Scientist: An arginine, flanked by a leucine and another arginine on one helix, marks the site on our target, the ribosomal protein S18 acetylase RimI from Micromonospora.

The target sequence is: MDGHHSIRVRLASLADLAEIVAVHVAARTAYYRAGGLTGTEIDNPADQLRRHEGWQEAIRAPEKRVICAELDGRIVGVAAMGPPLDDAGFLDDAGPTGVGQLYQIHVHPECWGRGVGGHLHADFVDYLRSEAMMTGRLEAWERNTRGHSFYLRHGWQPDGHRRPGPDGTDYLRMRLDLSPADGSVARAG

The starting minibinder, 63 residues long, is: MRRRRFIIARPRMTRDELREFAASAGIELDEEELTAEEYDATVLWDERDPDGKPVDLEIRPRR

Predicted complex (target, then binder):
């Protein structure tokens, strides 16, 4: 019985909040430093409050799904997902049916390369199918090279939409089109 | 008629904590409004902008 080979994914609760925020901060710190940002730009009171309140709101929201990935009883990964929002906050072109959004996906840097992200992503795909959605959507900061590599490996592609991000950069919108049940059969082989 | 989604926080802050928060968010405070030792704040962020600065900060002195 080796717990290091057993990644467990479960719903988050408010009791997990501190660990969830810690995973987000660790992951964000790593990719922001890789993108050229410094300590105070990464760790400051306003960002800390936003992350705490944002995760708390997501856990409480009945329309959102927040999950944790555990290794050896410790939270090492987190994700949040739910209905899409457009730039104006309306339920519109993706809205009426068929689209779910991956709001957040983070893995603690000490646990990269161990399949944690893949387990979190598999839960998102299951979420889409459970909601009868065939399309996933996300936005990724253009300098998050590791994130883009992960999304491309999991079948995501840029869909052409961009919006302003920090430092004169953009967030890039990406799209995942699910195949009919064929993908799950292939994985079961 | 439609409303943008916001993340909302209502922290209590001392005057010094409020200055530190505002500095970290890139917000200039009107020092003439800082007449009290403690404040109730309302902070809004755009839910869609995960790395964004606050889009609104309102403060009121506590009694």
């Amino acid at each position: 019985m080796d717990g290091h080979h057993s990644i467990r994914v479960r719903l988050a609760s408010l009791a997990d909040l501190a660990e969830i925020v810690a995973v987000h901060v660790a992951a964000r710190t790593a990719y922001y430093r890789a993108g050229g940002l410094t300590g105070t730009e990464i760790d400051n009171p306003a960002d800390q409050l936003r992350r705490h309140e944002g995760w708390q709101e997501a856990i409480r929201a009945p329309e959102k799904r927040v999950i944790c990935a555990e290794l050896d009883g410790r939270i090492v990964g987190v994700a949040a997902m739910g209905p899409p929002l457009d730039d104006a906050g309306f339920l519109d072109d993706a809205g009426p049916t068929g689209v779910g959004q991956l709001y957040q996906i983070h893995v603690h840097p000490e646990c990269w390369g161990r399949g944690v992200g893949g387990h979190l992503h598999a839960d998102f795909v299951d979420y889409l199918r459970s909601e009868a959605m065939m399309t996933g959507r996300l936005e990724a900061w253009e300098r998050n090279t590791r994130g883009h590599s992960f999304y491309l490996r999991h079948g995501w592609q840029p869909d052409g939409h961009r919006r302003p991000g920090p430092d004169g950069t953009d967030y890039l919108r990406m799209r995942l089109d699910l195949s009919p049940a064929d993908g799950s059969v292939a994985r079961a082989g | 008629m439609r409303r943008r989604r916001f993340i909302i926080a209502r922290p209590r802050m001392t005057r010094d904590e409020l200055r530190e928060f505002a500095a970290s968010a890139g917000i200039e405070l009107d020092e003439e409004e800082l007449t009290a030792e403690e404040y109730d704040a309302t902070v809004l962020w755009d839910e869609r902008d995960p790395d964004g600065k606050p889009v609104d900060l309102e403060i009121r002195p506590r009694r």

Colleague: The structures and the changes in binding all come from computation, with nothing measured. Each candidate makes replacements in the binder and is compared with the template, the best design so far. The starting template has no reliably predicted placement on RimI.

Scientist: Is there any binding benefit from Glu20Ala?

Colleague: None. It's a predicted liability. It removes an acidic side chain from the binder's first helix, but neither version docks convincingly, so contacts can't explain the result.

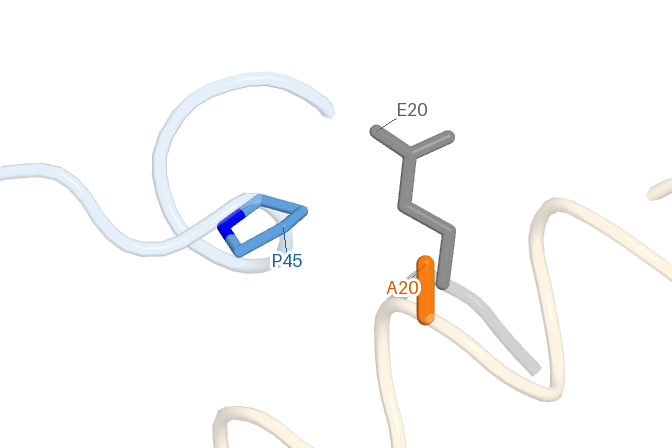
Glu20Ala near target Pro45, with the old side chain gray, the new one orange and target residues blue. Here and below, any dashes link polar atoms that lie close in one sampled model; the text counts only contacts that most of the models share.

Scientist: Would Trp45Gln likely compromise the binder's hold on the target?

Colleague: Yes, the predicted hold weakens. A large aromatic group on the third strand gives way to a polar amide. That may cost hydrophobic packing, though the placement is uncertain both before and after.

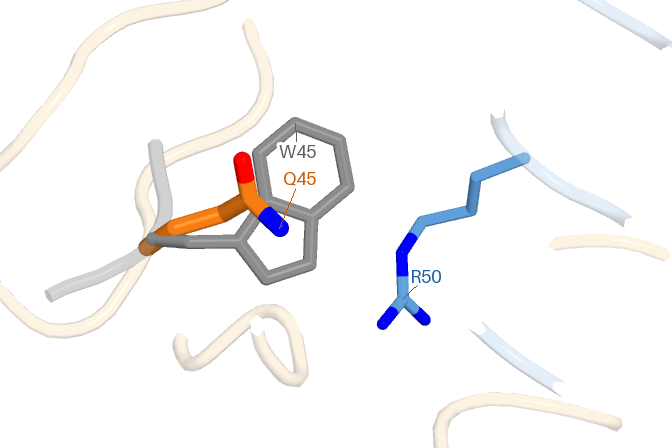
Trp45Gln, shown with target Arg50.

Scientist: Does Ala25Ile favour or disfavour binding?

Colleague: It disfavours binding in the model. Isoleucine adds branched bulk to the first helix, which suits it less well than alanine in general, and the binder still finds no definite position.

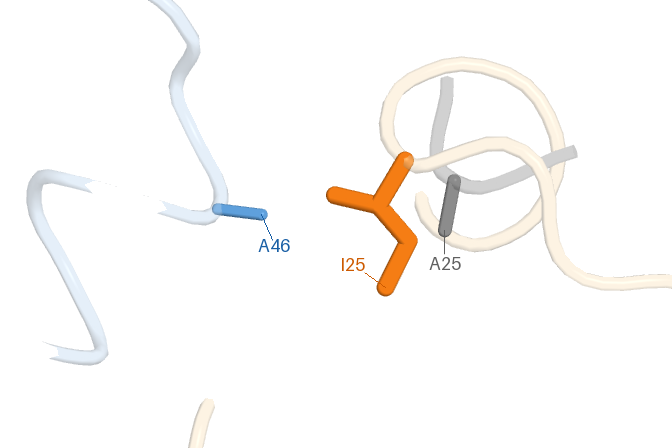
Ala25Ile, shown with target Ala46.

Scientist: Is Ser24Phe favourable or unfavourable?

Colleague: Unfavourable, by prediction. A small hydroxyl side chain on the same helix becomes a large ring. With no trustworthy arrangement for either, I can't tell whether the size or the lost hydroxyl matters.

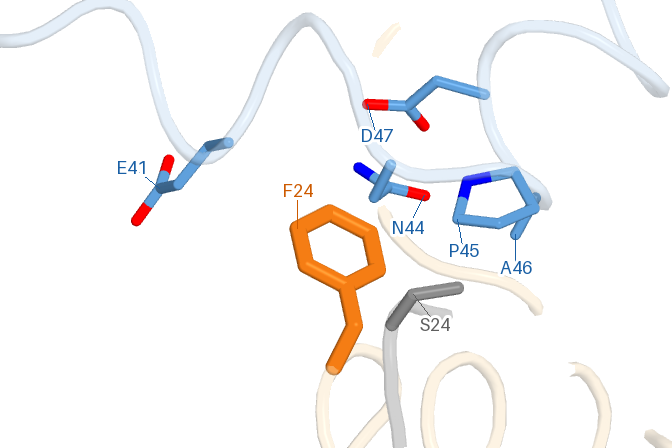
Ser24Phe among target Glu41, Asn44, Pro45, Ala46 and Asp47.

Scientist: Give me a call on Glu47Met: keep, cut, or indifferent?

Colleague: Cut; computed binding worsens. The loop after the third strand trades a negative charge for a flexible hydrophobic chain, and the docking stays unresolved.

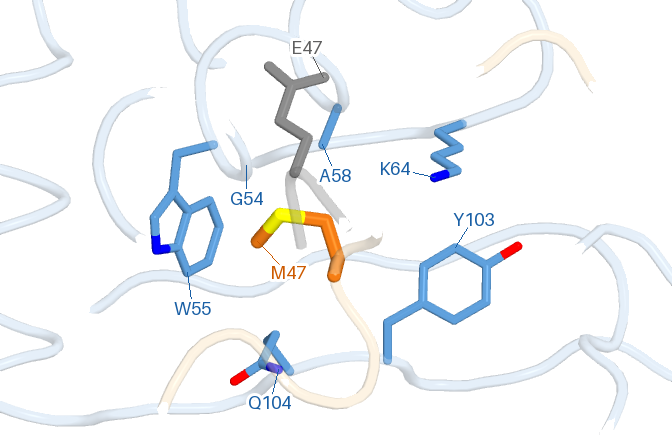
Glu47Met, with target residues including Trp55, Lys64, Tyr103 and Gln104.

Scientist: Does binding gain anything from Arg48Tyr?

Colleague: No, it's expected to suffer. That loop loses a positive charge and gains an aromatic ring, again with no dependable contacts to compare.

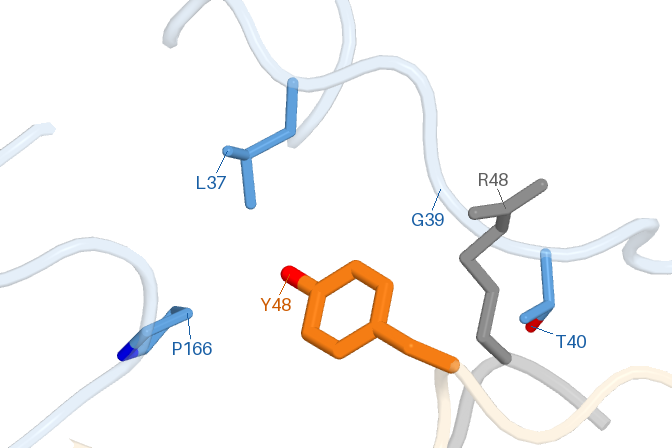
Arg48Tyr, shown with target Leu37, Gly39, Thr40 and Pro166.

Scientist: Is Pro50Glu likely to loosen the hold?

Colleague: Yes, the model says so. Removing proline could make the loop floppier, and glutamate adds charge to an already acidic stretch, but neither version docks well enough to check. The starting design remains the template.

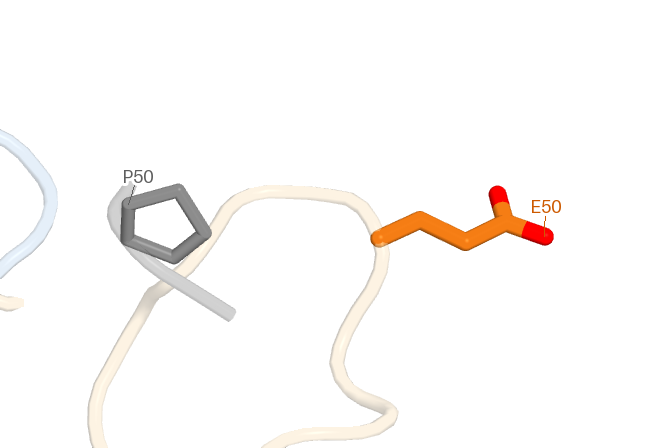
Pro50Glu, with no target residue close enough to draw.

Scientist: Comment on whether Glu17Gln favours or disfavours binding.

Colleague: It strongly favours predicted binding, and this candidate becomes the template. The binder now takes up a well-defined position. Yet its Gln17, in the first helix, makes no consistent contact with RimI. Removing a negative charge while keeping the side chain's size may help indirectly, but the contacts don't show how.

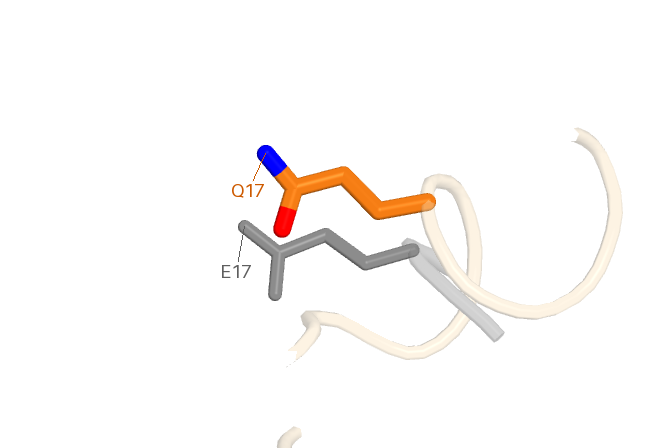
Glu17Gln, with no target residue within drawing range.

Scientist: State whether Glu20Ala together with Gly26Asp is favourable or unfavourable.

Colleague: Very unfavourable in the prediction. In the template, binder Glu20 rests against target Pro45, while binder Gly26, in a loop, has no lasting contact. With both replaced, the defined placement disappears. This candidate alone can't divide the blame.

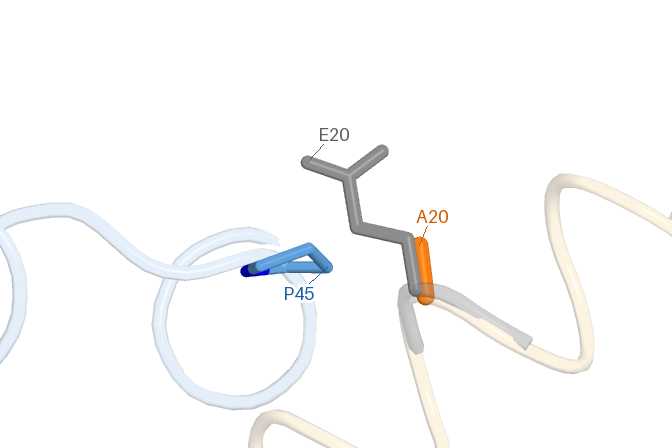
Glu20Ala from the paired replacement, shown with target Pro45.

Scientist: And Glu20Ala alone on this template: keep, cut, or indifferent?

Colleague: Cut; modelled binding falls sharply, and the docking again becomes uncertain. So this replacement does the damage even without Gly26Asp. Glutamate's methylene groups can lie against a proline ring, and alanine is probably too short to reach target Pro45.

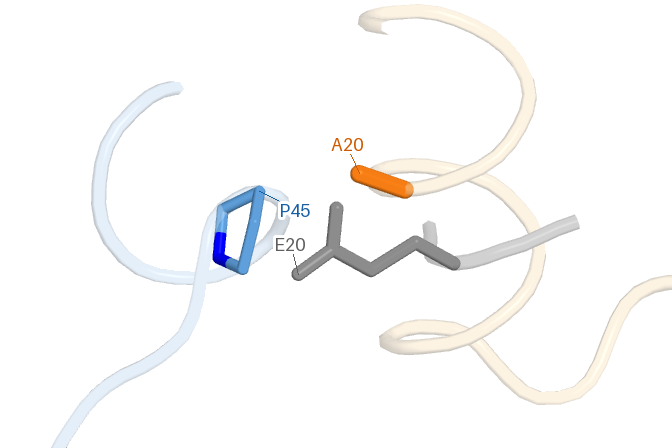
Glu20Ala as a single replacement, shown with target Pro45.

Scientist: Any binding benefit from Trp45Phe?

Colleague: None. It's a large predicted liability. Binder Trp45 lies against target Leu49 and Arg50, and with phenylalanine the binder has no credible placement. The smaller ring may cover that patch less well in this template, though that is only an inference.

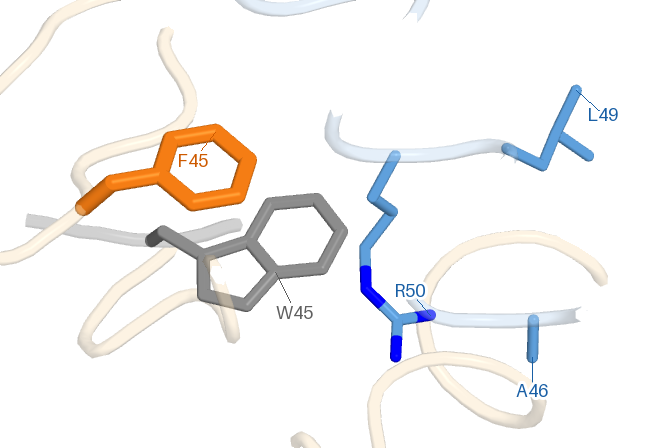
Trp45Phe beside target Ala46, Leu49 and Arg50.

Scientist: Would Arg2Phe with Ala25Lys compromise the hold?

Colleague: Yes, severely, according to the model. Binder Arg2, near the chain's start, leans on target Phe90, and binder Ala25 just grazes target Ala46. The candidate loses its clear position. A long charged lysine might crowd that spot, or phenylalanine might be a poor substitute for arginine; the two effects aren't separated.

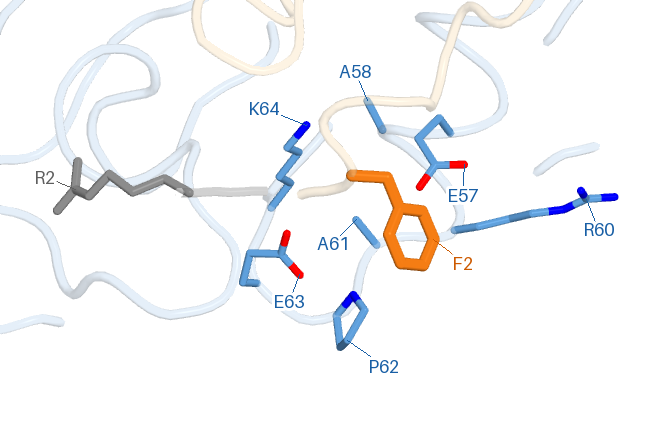
Arg2Phe superposed on the template's pose, with target residues including Glu57, Arg60, Glu63 and Lys64.

Scientist: Does Phe21Ile favour binding or disfavour it?

Colleague: It heavily disfavours predicted binding. From the first helix, binder Phe21 touches target Pro45, Ala46 and Leu49, and with isoleucine no reliable docking remains. Both are hydrophobic, so the ring's reach and flat shape probably matter.

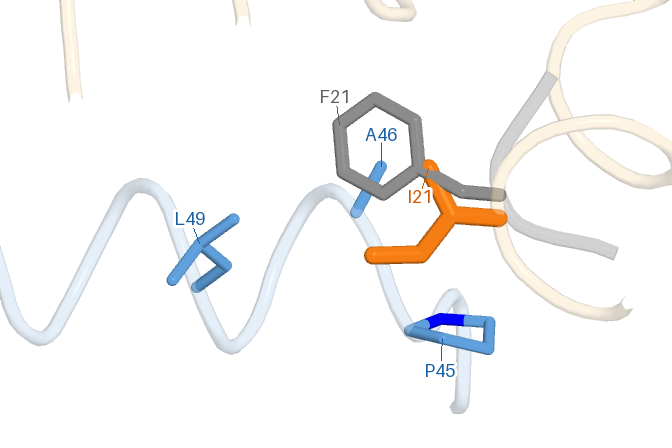
Phe21Ile beside target Pro45, Ala46 and Leu49.

Scientist: Is Arg4Gln combined with Trp45Phe favourable or unfavourable?

Colleague: Favourable in the prediction, so both replacements enter the template. Binder Arg4 sits against target Phe90, whereas Gln4 has no regular partner. Binder Phe45 meets target Leu49 and Arg50, as the tryptophan does.

Elsewhere, binder Arg2 leaves target Phe90, and binder Arg5 gives up both its salt bridge to target Glu57 and its contact with target Leu91. In exchange, binder Val43 reaches target Leu49, the backbone of binder Glu47 hydrogen-bonds to target Arg50, and binder Pro50 meets target Gln104.

Since Trp45Phe alone fares badly, its effect depends on context. Releasing the binder's arginine-rich start may let the strand and loop settle differently, but there is no candidate with Arg4Gln alone to settle the credit.

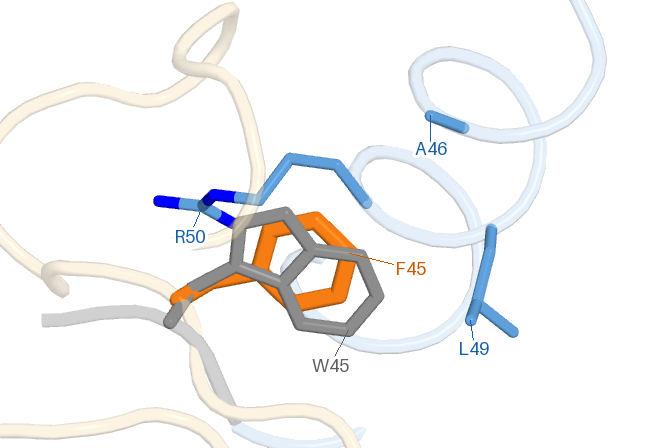
Trp45Phe from the paired replacement, beside target Ala46, Leu49 and Arg50.

Scientist: Your call on Arg48Lys: keep, cut, or indifferent?

Colleague: Cut; computed binding worsens greatly. Binder Arg48 lies along target loop residues Leu85 and Asp86, and with lysine the placement becomes uncertain. The charge is unchanged, which suggests that arginine's broad, flat guanidinium group or its extra reach matters.

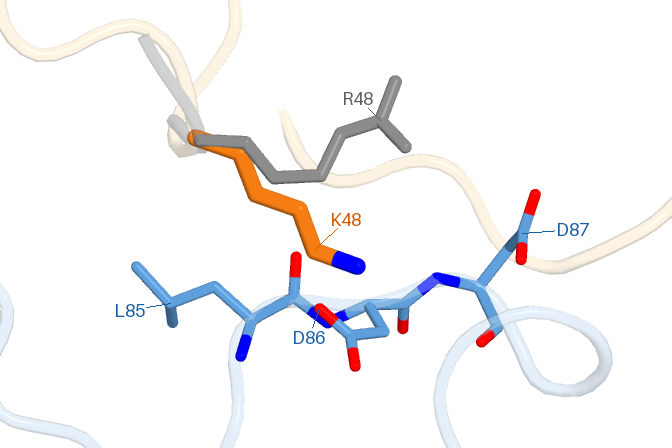
Arg48Lys superposed on the template's pose, with target Leu85, Asp86 and Asp87.

Scientist: Which design is best overall?

Colleague: The one carrying Arg4Gln, Glu17Gln and Trp45Phe. It has a confidently modelled interface and far better predicted binding than the start.

Its sequence is: MRRQRFIIARPRMTRDQLREFAASAGIELDEEELTAEEYDATVLFDERDPDGKPVDLEIRPRR

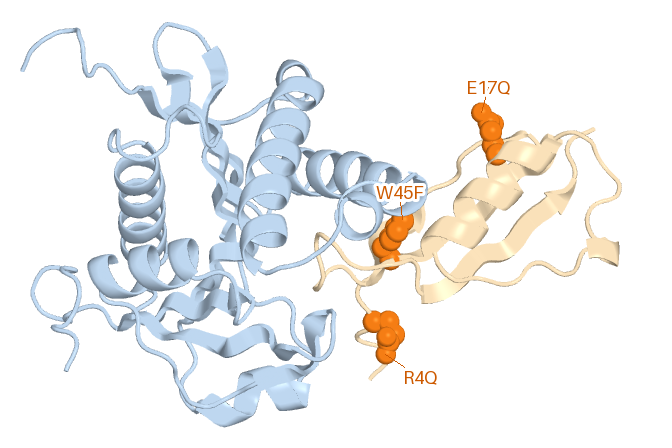
The final complex, with the target pale blue, the binder pale orange and side chains that differ from the start as orange spheres.

Scientist: So what does this target want from a binder?

Colleague: The predictions favour hydrophobic cover along the target helix bearing Pro45, Ala46, Leu49 and Arg50. The binder supplies aromatic rings at 21 and 45, supported by Ala9, Pro11 and Val43 around target Leu49. They also favour the long glutamate at binder position 20, against target Pro45, and the small serine at 24, which hydrogen-bonds to the backbone of target Ala46.

Target Arg50 takes hydrogen bonds from the backbone of binder Asp46, Glu47 and Asp49, so that loop's shape probably matters. Around it, binder Arg48 covers target Leu85 and Asp86, and binder Pro50 meets target Gln104. Complementary charges complete the modelled interface: binder Asp51 with target Arg28, binder Lys53 with target Asp47, and binder Glu47 with target Lys64, despite the like charge of target Glu57 nearby.

Away from the contacts, the predictions favour neutral glutamine at binder position 17, and they favour phenylalanine at 45 only alongside glutamine at 4. They argue against shortening binder Glu20, removing the ring of binder Phe21, or treating lysine as a stand-in for binder Arg48.